# Reading a Helical Interface on an HD Domain-Containing Protein

The target is an HD domain-containing protein from *Parafannyhessea umbonata*; the sequence shown may be one domain of it.

Target sequence: MLTGEAIAKMVDFSAGNLHDVDHLLHVFGLAKAIAEGEGLDAETLHVIELAAVVHDIACPLCRKKYGSAPGKLQEKESAPLVREFFAGTDEPQETVERIAWVVSHHHTYEPVEGAVHRVILEADWLVNTSEGVRDGRPAPTRPAPFFATRTGLALFAAMFPPVAQ

The starting binder is a minibinder of 80 residues.

Starting binder sequence: SREFYRELLYLEAQWFIRVYLRVAERYGGELARRARRYASDLRRIMARGDVEELDRAMDKYLESIFDSVKEEEKRRRRHQ

Here is the predicted structure of the unmutated complex.
């Protein structure tokens, strides 16, 4: 499945929720930037890109069922939705299961299990933090403690520079 | 650091109090009574400030409620 096709399908799935559309696009862009900056191979980059596109797939269901989408509930609801999303596509089953696993752990910050998981956690945190700053929260002075990639740390420093520059 | 994860746990607990109250409104019966009890227990545990107790309660209550909500949703689909 081309990443552009996955993006279009997720935009359709989002049913006019422009926040969800903007959020998935921002996470996709930063996840791609981190993965490429770290020199990850093309197969790993593909998994990261698809995982970034679909990582919040459980949010609409959680909002409907529970009134909100806490990370632990998203993680419990995500895997079947990911499998359904890729059903009938050309994605190998093993790739779909890698995506389902990462999405089901994208609010699990300890331990971090490999490069795909780390890149998604870093990208998602940068976007969520950026959204909070735009909504009036103070800019952070340090990244979340699970940050480890050179590229993710560089993006943090660029996005949230010290106030007293 | 431990401060980051502590703050996250307390934020999640506040969200789950609202989740359990919504479950109680939506499903009724024994599930509703259990969900209300869990919301009340989380408030008390947060007031005591015991991070390990809160973490254990969060895991326990989520497992207890999630399976029950899943089964009730299956019943509702069969009767539509």
């Amino acid at each position: 499945m081309l990443t552009g096709e996955a993006i279009a399908k997720m935009v359709d799935f989002s049913a006019g929720n422009l926040h969800d559309v903007d959020h998935l696009l921002h996470v996709f862009g930063l996840a791609k930037a981190i993965a490429e900056g770290e020199g990850l191979d093309a197969e790993t980059l593909h998994v990261i890109e698809l995982a970034a596109v679909v990582h919040d797939i459980a949010c609409p269901l959680c909002r409907k069922k529970y009134g909100s989408a806490p990370g632990k509930l998203q993680e419990k609801e995500s895997a079947p939705l990911v499998r359904e999303f890729f059903a009938g596509t050309d994605e190998p089953q093993e790739t779909v299961e890698r995506i389902a696993w990462v999405v089901s752990h994208h609010h699990t910050y300890e331990p971090v299990e490999g490069a795909v998981h780390r890149v998604i956690l870093e990208a998602d945190w940068l976007v969520n933090t950026s959204e909070g700053v735009r909504d009036g929260r103070p800019a952070p002075t340090r990244p979340a403690p699970f940050f480890a990639t050179r590229t993710g740390l560089a993006l943090f420093a660029a996005m949230f520079p010290p106030v007293a520059q | 650091s431990r401060e980051f994860y502590r703050e996250l746990l307390y934020l999640e607990a506040q969200w789950f109090i609202r989740v359990y109250l919504r479950v109680a409104e939506r499903y009724g019966g024994e599930l509703a009574r259990r969900a209300r009890r869990y919301a009340s227990d989380l408030r008390r545990i947060m007031a005591r400030g015991d991070v390990e107790e809160l973490d254990r309660a969060m895991d326990k209550y989520l497992e207890s409620i999630f399976d029950s909500v899943k089964e009730e949703e299956k019943r509702r689909r069969r009767h539509q």

Every structure and every binding outcome described here is a computed prediction, and nothing has been measured in a laboratory.

## F16->I

With the single mutation F16->I, predicted binding is greatly reduced, so the starting design remains the incumbent. Position 16 lies in the binder's helix 1, where F16 rests against the target's P70, K72 and L73. Isoleucine is nonpolar too, but it is smaller and has no aromatic ring. The mutant is not placed reliably on the target, so its new contacts cannot be read. One possible reason is that isoleucine covers too little of this patch, at least among the neighbors present here.

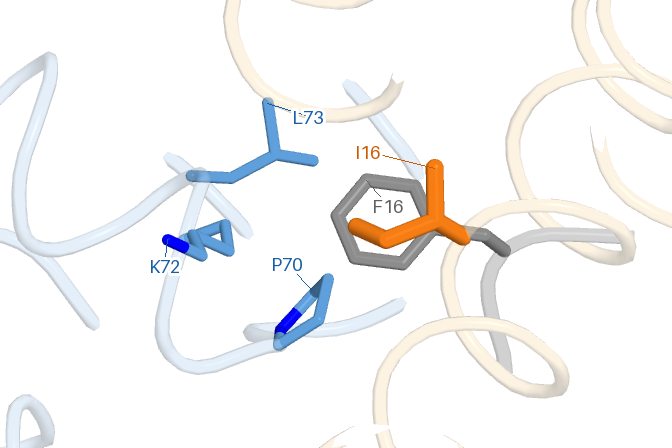
Close-up of F16->I, with the old side chain in gray, the new one in orange and the target's P70, K72 and L73 in blue. Dashes in these pictures mark polar contacts in a single prediction; the text goes by what most predictions agree on, which may be fewer bonds.

## E12->D + W15->E + F66->I

This triple mutant starts again from F16. Its predicted binding is improved, and it becomes the incumbent. In helix 1, D12 grazes the target's K72 just as E12 did, and E15 still lies against P70 where W15 had been. In helix 3, F66 touched K76 and E77, while I66 touches L73 and K76. Nearby, the binder's R22 gains a hydrogen bond to S68, although both R22 and V19 lose their packing against Y66. The new pairing of nonpolar I66 with nonpolar L73 may help, but the three mutations arrived together and the credit cannot be divided.

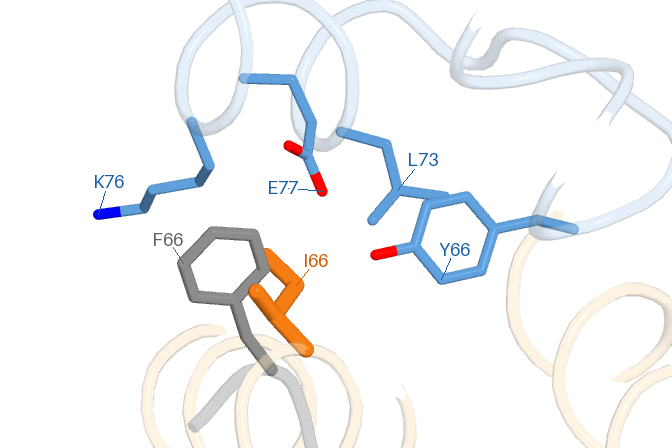
Close-up of F66->I, with the target's Y66, L73, K76 and E77.

## R22->F

Changing R22 to phenylalanine gives another mutant with improved predicted binding, and it replaces the incumbent. In helix 1, R22 made hydrogen bonds to S68 and to the backbone of Y66 on the target. F22 gives these up and lies against K65, Y66 and G67 instead. The binder's V19 regains Y66 and adds L73, and E15 forms a hydrogen bond to S68. Because this mutation was made alone, the gain belongs to it. The likely reason is that an aromatic ring suits the target's own aromatic Y66 better than a charged chain does.

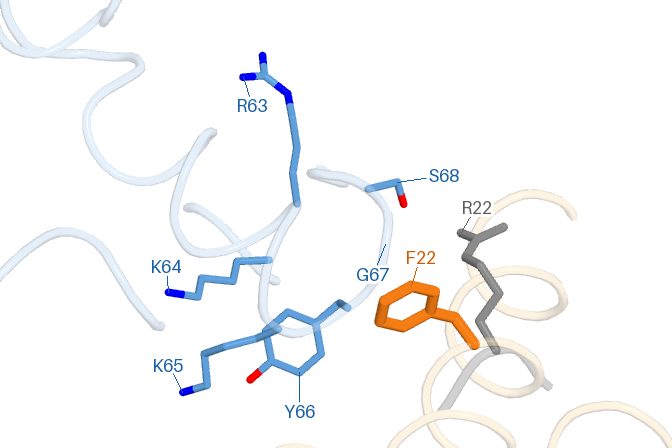
Close-up of R22->F, with the target's R63, K64, K65, Y66, G67 and S68.

## E15->A + F16->L + V19->Q

Predicted binding is greatly reduced in this mutant, and the incumbent stays. All three positions are in helix 1. E15 hydrogen-bonds to the target's S68 and touches P70, F16 covers P70, K72 and L73, and V19 sits against Y66, P70 and L73. The prediction gives no dependable placement for the mutant, so the fate of each contact is unknown. Glutamine brings a polar group to the largely nonpolar surroundings of position 19, which may contribute, but the other two mutations could matter as much.

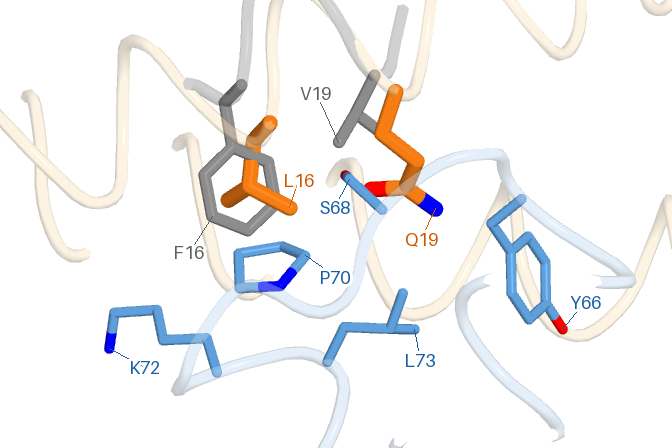
Close-up of V19->Q and F16->L, with the target's Y66, S68, P70, K72 and L73.

## S1->M + V19->F + V69->L

Here too predicted binding is greatly reduced, and the incumbent is kept. S1, in the loop at the start of the binder, only grazes the target's P145. V19 in helix 1 touches Y66, P70 and L73, and V69 in helix 3 touches Y66. All three replacements are larger than the residues they displace. The mutant has no trustworthy position on the target, so a clash cannot be confirmed, though excess bulk around Y66 is a reasonable suspicion.

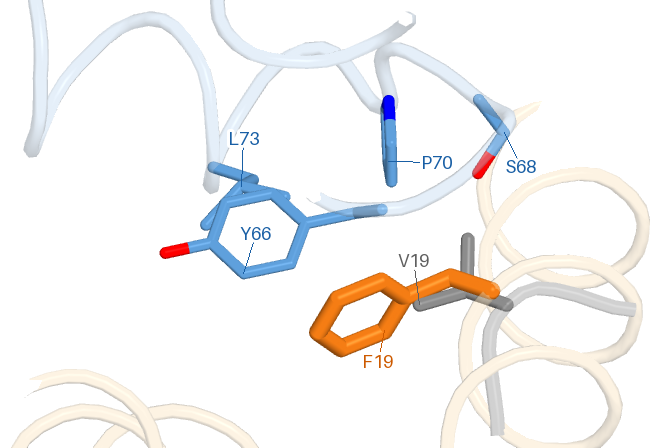
Close-up of V19->F, with the target's Y66, S68, P70 and L73.

## L62->V

This single mutation leaves predicted binding essentially unchanged, and the incumbent is retained. L62, in helix 3, touches the target's K72 and L73; the shorter V62 keeps K72 and lets L73 go. The loss may cost little because the binder's F16, V19 and I66 also cover L73.

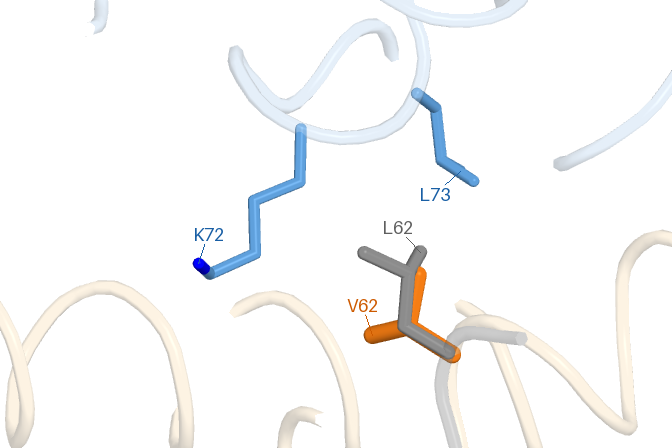
Close-up of L62->V, with the target's K72 and L73.

## D12->E + Y27->Q + L62->I

In this mutant predicted binding is reduced, clearly but not drastically, and the incumbent stands. In helix 1, E12 grazes the target's K72 as D12 did, while Q27 loses the light touch that Y27 had on K65. In helix 3, I62 keeps K72 but not L73, the same exchange that V62 made at no predicted cost. The binder's E15 also loses its hydrogen bond to S68. That loss, or the missing tyrosine ring at position 27, may be responsible, but the contacts do not settle which.

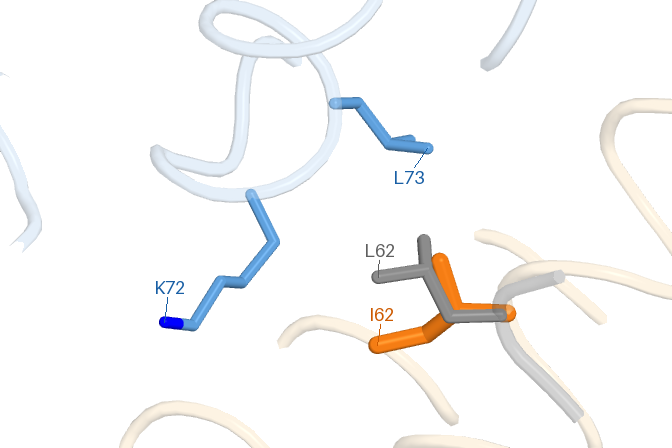
Close-up of L62->I, with the target's K72 and L73.

## E15->Q + F16->Y + F22->L

Predicted binding is greatly reduced, leaving the incumbent in place. These helix 1 mutations remove the charge of E15, add a hydroxyl to the ring at position 16, and replace the ring of F22 with an aliphatic chain. In the incumbent, E15 meets the target's S68 and P70, F16 meets P70, K72 and L73, and F22 meets K65, Y66 and G67. No reliable pose emerges for the mutant. Losing the aromatic partner for Y66 is one plausible cause among three.

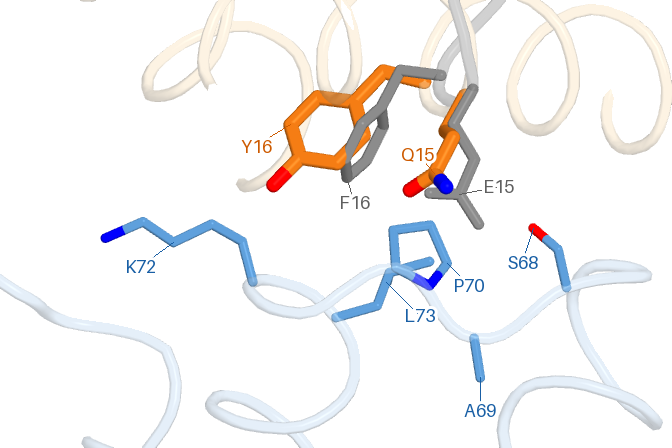
Close-up of F16->Y and E15->Q, with the target's S68, A69, P70, K72 and L73.

## R26->K

Swapping arginine for lysine at position 26 leaves predicted binding about the same, and the incumbent is not replaced. R26, in helix 1, only skims the target's K64 and K65. K26 makes a hydrogen bond to the backbone of K64, yet no clear benefit follows. The positive charge is preserved, which may be why the change is so quiet.

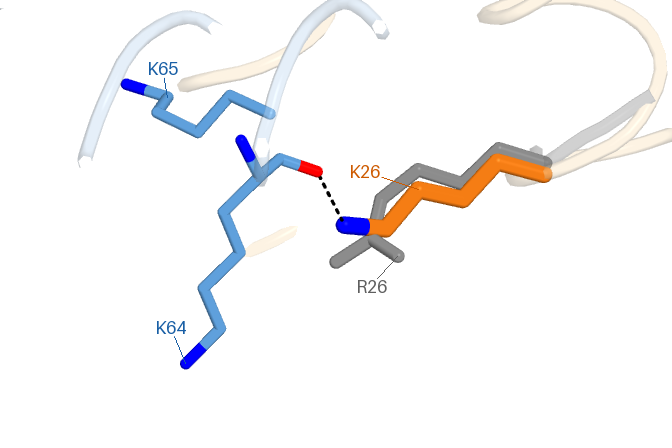
Close-up of R26->K, with the target's K64 and K65.

## V23->Y + R26->Y + E63->Q

This mutant's predicted binding is greatly reduced, and the incumbent continues. In helix 1, Y23 gains a hydrogen bond to the backbone of the target's K65 and packs against Y66, but Y26 has no lasting contact. In helix 3, Q63 loses the salt bridge that E63 made with K76. Elsewhere, V19 and I66 leave L73 and L62 leaves K72, while the binder's D55 gains a salt bridge with K72. Neutral glutamine cannot replace the charge pairing with K76, a likely part of the loss, though not one that can be isolated.

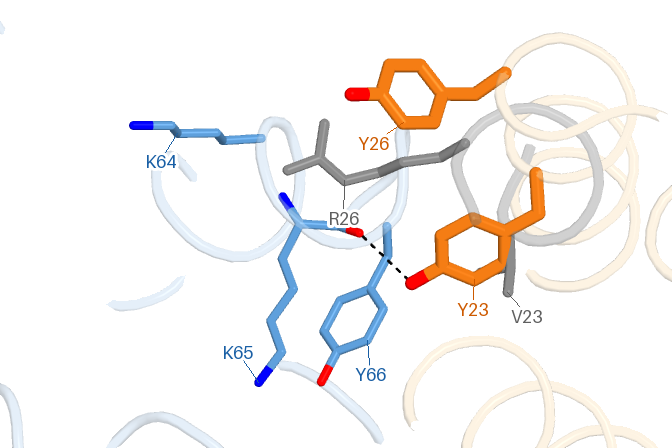
Close-up of V23->Y and R26->Y, with the target's K64, K65 and Y66.

## S1->I + F4->V + L8->W

Predicted binding is greatly reduced again, so the incumbent remains. In helix 1, F4 covers the target's A144 and P145 and L8 touches Y109, while S1 in the loop brushes P145. None of the three new residues keeps a steady contact. Y5 also loses Y109, and F16 loses K72. Valine is smaller than phenylalanine and tryptophan larger than leucine, so a mismatch in size may loosen this end of the binder.

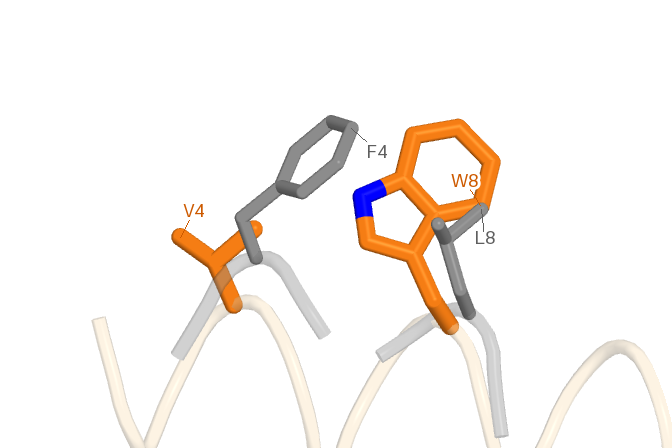
Close-up of F4->V and L8->W, with the old binder laid onto the new pose and no target residue close enough to be drawn.

## F16->W + V19->L + V69->L

In this mutant predicted binding is greatly reduced, and the incumbent holds. W16 in helix 1 keeps the target's P70 and L73 but loses K72. L19 keeps Y66 and P70 but loses L73, and L69 in helix 3 still touches Y66. Farther off, Y5 leaves Y109 and L62 leaves L73. The hydrogen bond from E15's side chain to S68 gives way to one from its backbone. Many direct contacts survive, so the added bulk may act by shifting the binder slightly, though this is only an inference.

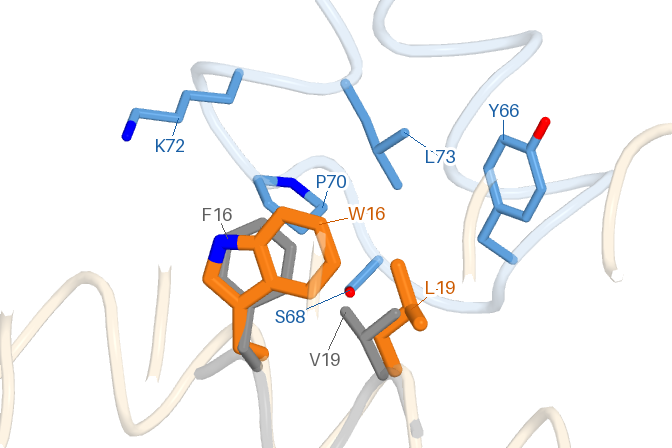
Close-up of V19->L and F16->W, with the target's Y66, S68, P70, K72 and L73.

## F4->L + Y5->R + F22->R

Predicted binding is greatly reduced, and the incumbent is unchanged. All three mutations remove an aromatic ring from helix 1. L4 no longer reaches the target's A144 and P145, R5 no longer reaches Y109, and R22 merely skims Y66 and G67. L8 loses Y109 as well. The shared loss of aromatic surface is the simplest explanation, without showing which position matters most.

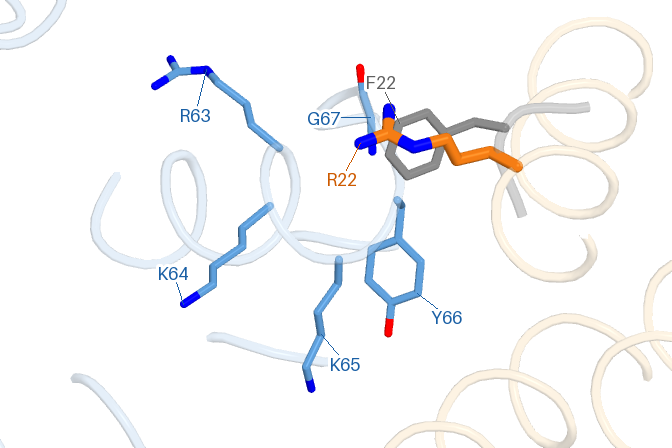
Close-up of F22->R, with the target's R63, K64, K65, Y66 and G67.

## F16->I + L62->V + K70->R

This mutant's predicted binding is improved, and it becomes the incumbent. In helix 1, I16 keeps the target's L73 but gives up P70 and K72. In helix 3, V62 touches K72 and K76, while position 70 has no steady contact before or after. E15 loses its hydrogen bond to S68. The contacts do not explain the gain. F16->I failed alone in the starting design and L62->V alone changed little, so the benefit seems to depend on the combination or on the altered surroundings.

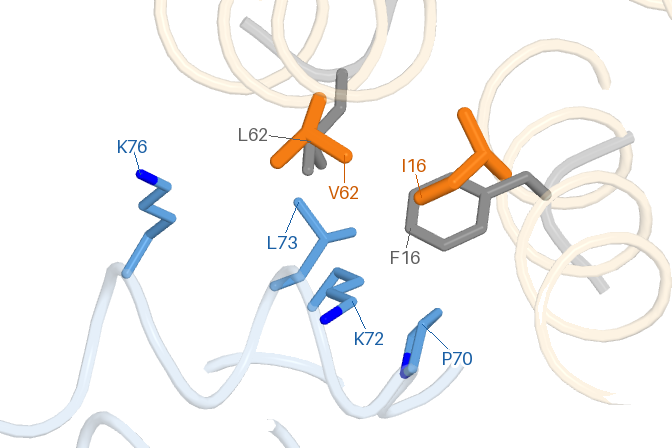
Close-up of L62->V and F16->I, with the target's P70, K72, L73 and K76.

## L8->Q + V19->L + V69->S

Against the new incumbent, this mutant's predicted binding is greatly reduced, and it is not carried forward. In helix 1, Q8 still touches the target's Y109 and L19 still touches Y66, P70 and L73. In helix 3, S69 only skims K65 and Y66. I16 moves from L73 to P70, and V62 loses K72, even as D55 forms a salt bridge with K72 and M58 packs against it. Serine is small and polar, so it probably offers Y66 too little nonpolar surface, but the other mutations may share the blame.

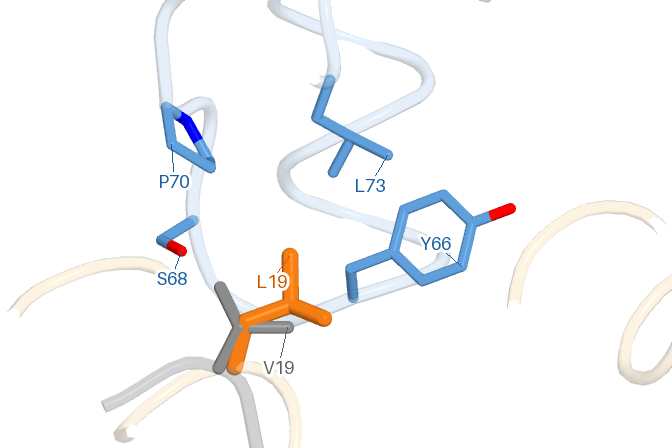
Close-up of V19->L, with the target's Y66, S68, P70 and L73.

## F4->W + F22->Y + E73->K

Predicted binding is about the same in this mutant, and the incumbent stays. W4 in helix 1 keeps the target's A144, P145 and F146 and adds Y109. Y22 keeps Y66 and G67, and K73 in helix 3 grazes K65 as E73 did. Y27 gains a hydrogen bond to the backbone of K65. Aromatic character is preserved at positions 4 and 22, which may explain why so little changes.

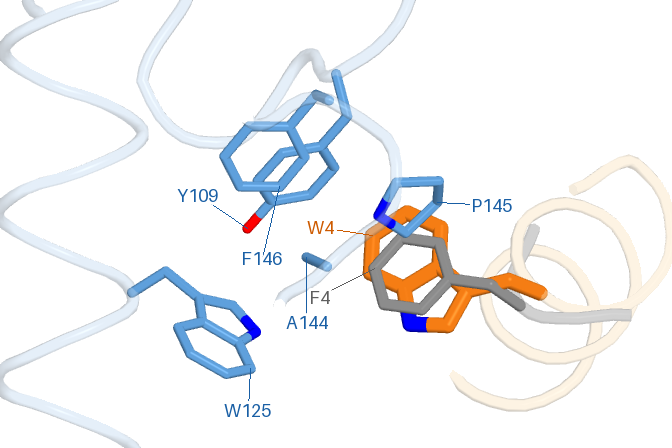
Close-up of F4->W, with the target's Y109, W125, A144, P145 and F146.

## F22->M

With this single mutation predicted binding is reduced, a plain loss, and the incumbent is kept. F22, in helix 1, covers the target's Y66 and G67; M22 holds only G67. Y27 gains a hydrogen bond to the backbone of K65, but that does not make up the difference. Methionine is nonpolar but has no ring, so the loss probably reflects the missing aromatic contact with Y66.

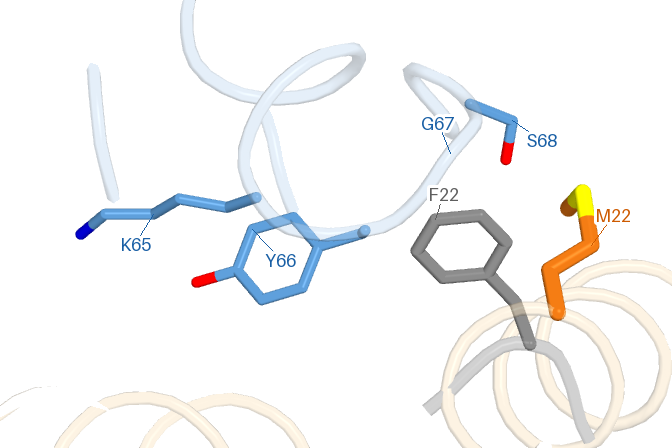
Close-up of F22->M, with the target's K65, Y66, G67 and S68.

## F4->L + D12->F + Y27->F

Predicted binding is greatly reduced, and the incumbent is retained. All three positions are in helix 1. F4 covers the target's A144, P145 and F146, D12 lies against K72, and Y27 grazes K65. The mutant has no dependable placement. Phenylalanine at position 12 removes a negative charge facing positive K72, a plausible cause, though the loss of the ring at position 4 may weigh as much.

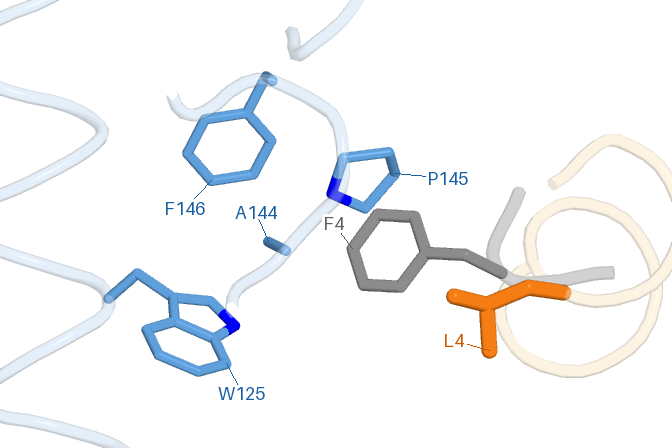
Close-up of F4->L, with the mutant laid onto the earlier design's pose and the target's W125, A144, P145 and F146.

## The final design

The best design overall is the F16->I + L62->V + K70->R mutant, which also carries D12, E15, F22 and I66 from earlier rounds. Its predicted binding is far better than that of the starting design, and its modelled interface is confident.

Final binder sequence: SREFYRELLYLDAQEIIRVYLFVAERYGGELARRARRYASDLRRIMARGDVEELDRAMDKYVESIIDSVREEEKRRRRHQ

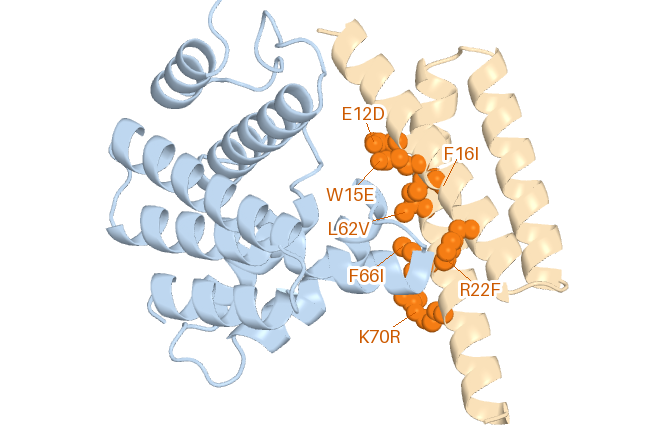
The whole final complex, with the target in pale blue, the binder in pale orange and the side chains that differ from the start as orange spheres.

## What this target wants from a binder

The predictions favor a binder whose helix 1 runs across the target's Y66, P70 and L73 and reaches Y109 and P145, with helix 3 covering L73 and K76.

Position 22 gives the clearest lesson: it should be aromatic, to meet Y66. Phenylalanine beat both arginine and methionine in single mutations, and tyrosine was tolerated in a group. Position 4 also appears to want a ring against A144 and P145, since tryptophan was tolerated while leucine and valine appeared only in mutants that lost heavily.

Valine is the safest choice at positions 19 and 69. Larger or more polar replacements always accompanied large losses, although never alone. Position 16 should be nonpolar, but its best residue depends on the surroundings: isoleucine failed in the starting design and later belonged to an improved one. Position 62 is forgiving, and valine serves well there.

The target's lysines favor negative charge nearby. E63 pairs with K76 and D12 faces K72, so neutral replacements at these positions look risky, though neither was tested alone. Position 26 accepts arginine or lysine, either of which can hydrogen-bond to the backbone of K64.

Above all, a new contact is no guarantee of a gain. Several mutants added a hydrogen bond or a salt bridge and were still predicted to bind no better, or much worse. The predictions favor keeping the nonpolar and aromatic core intact before seeking polar extras.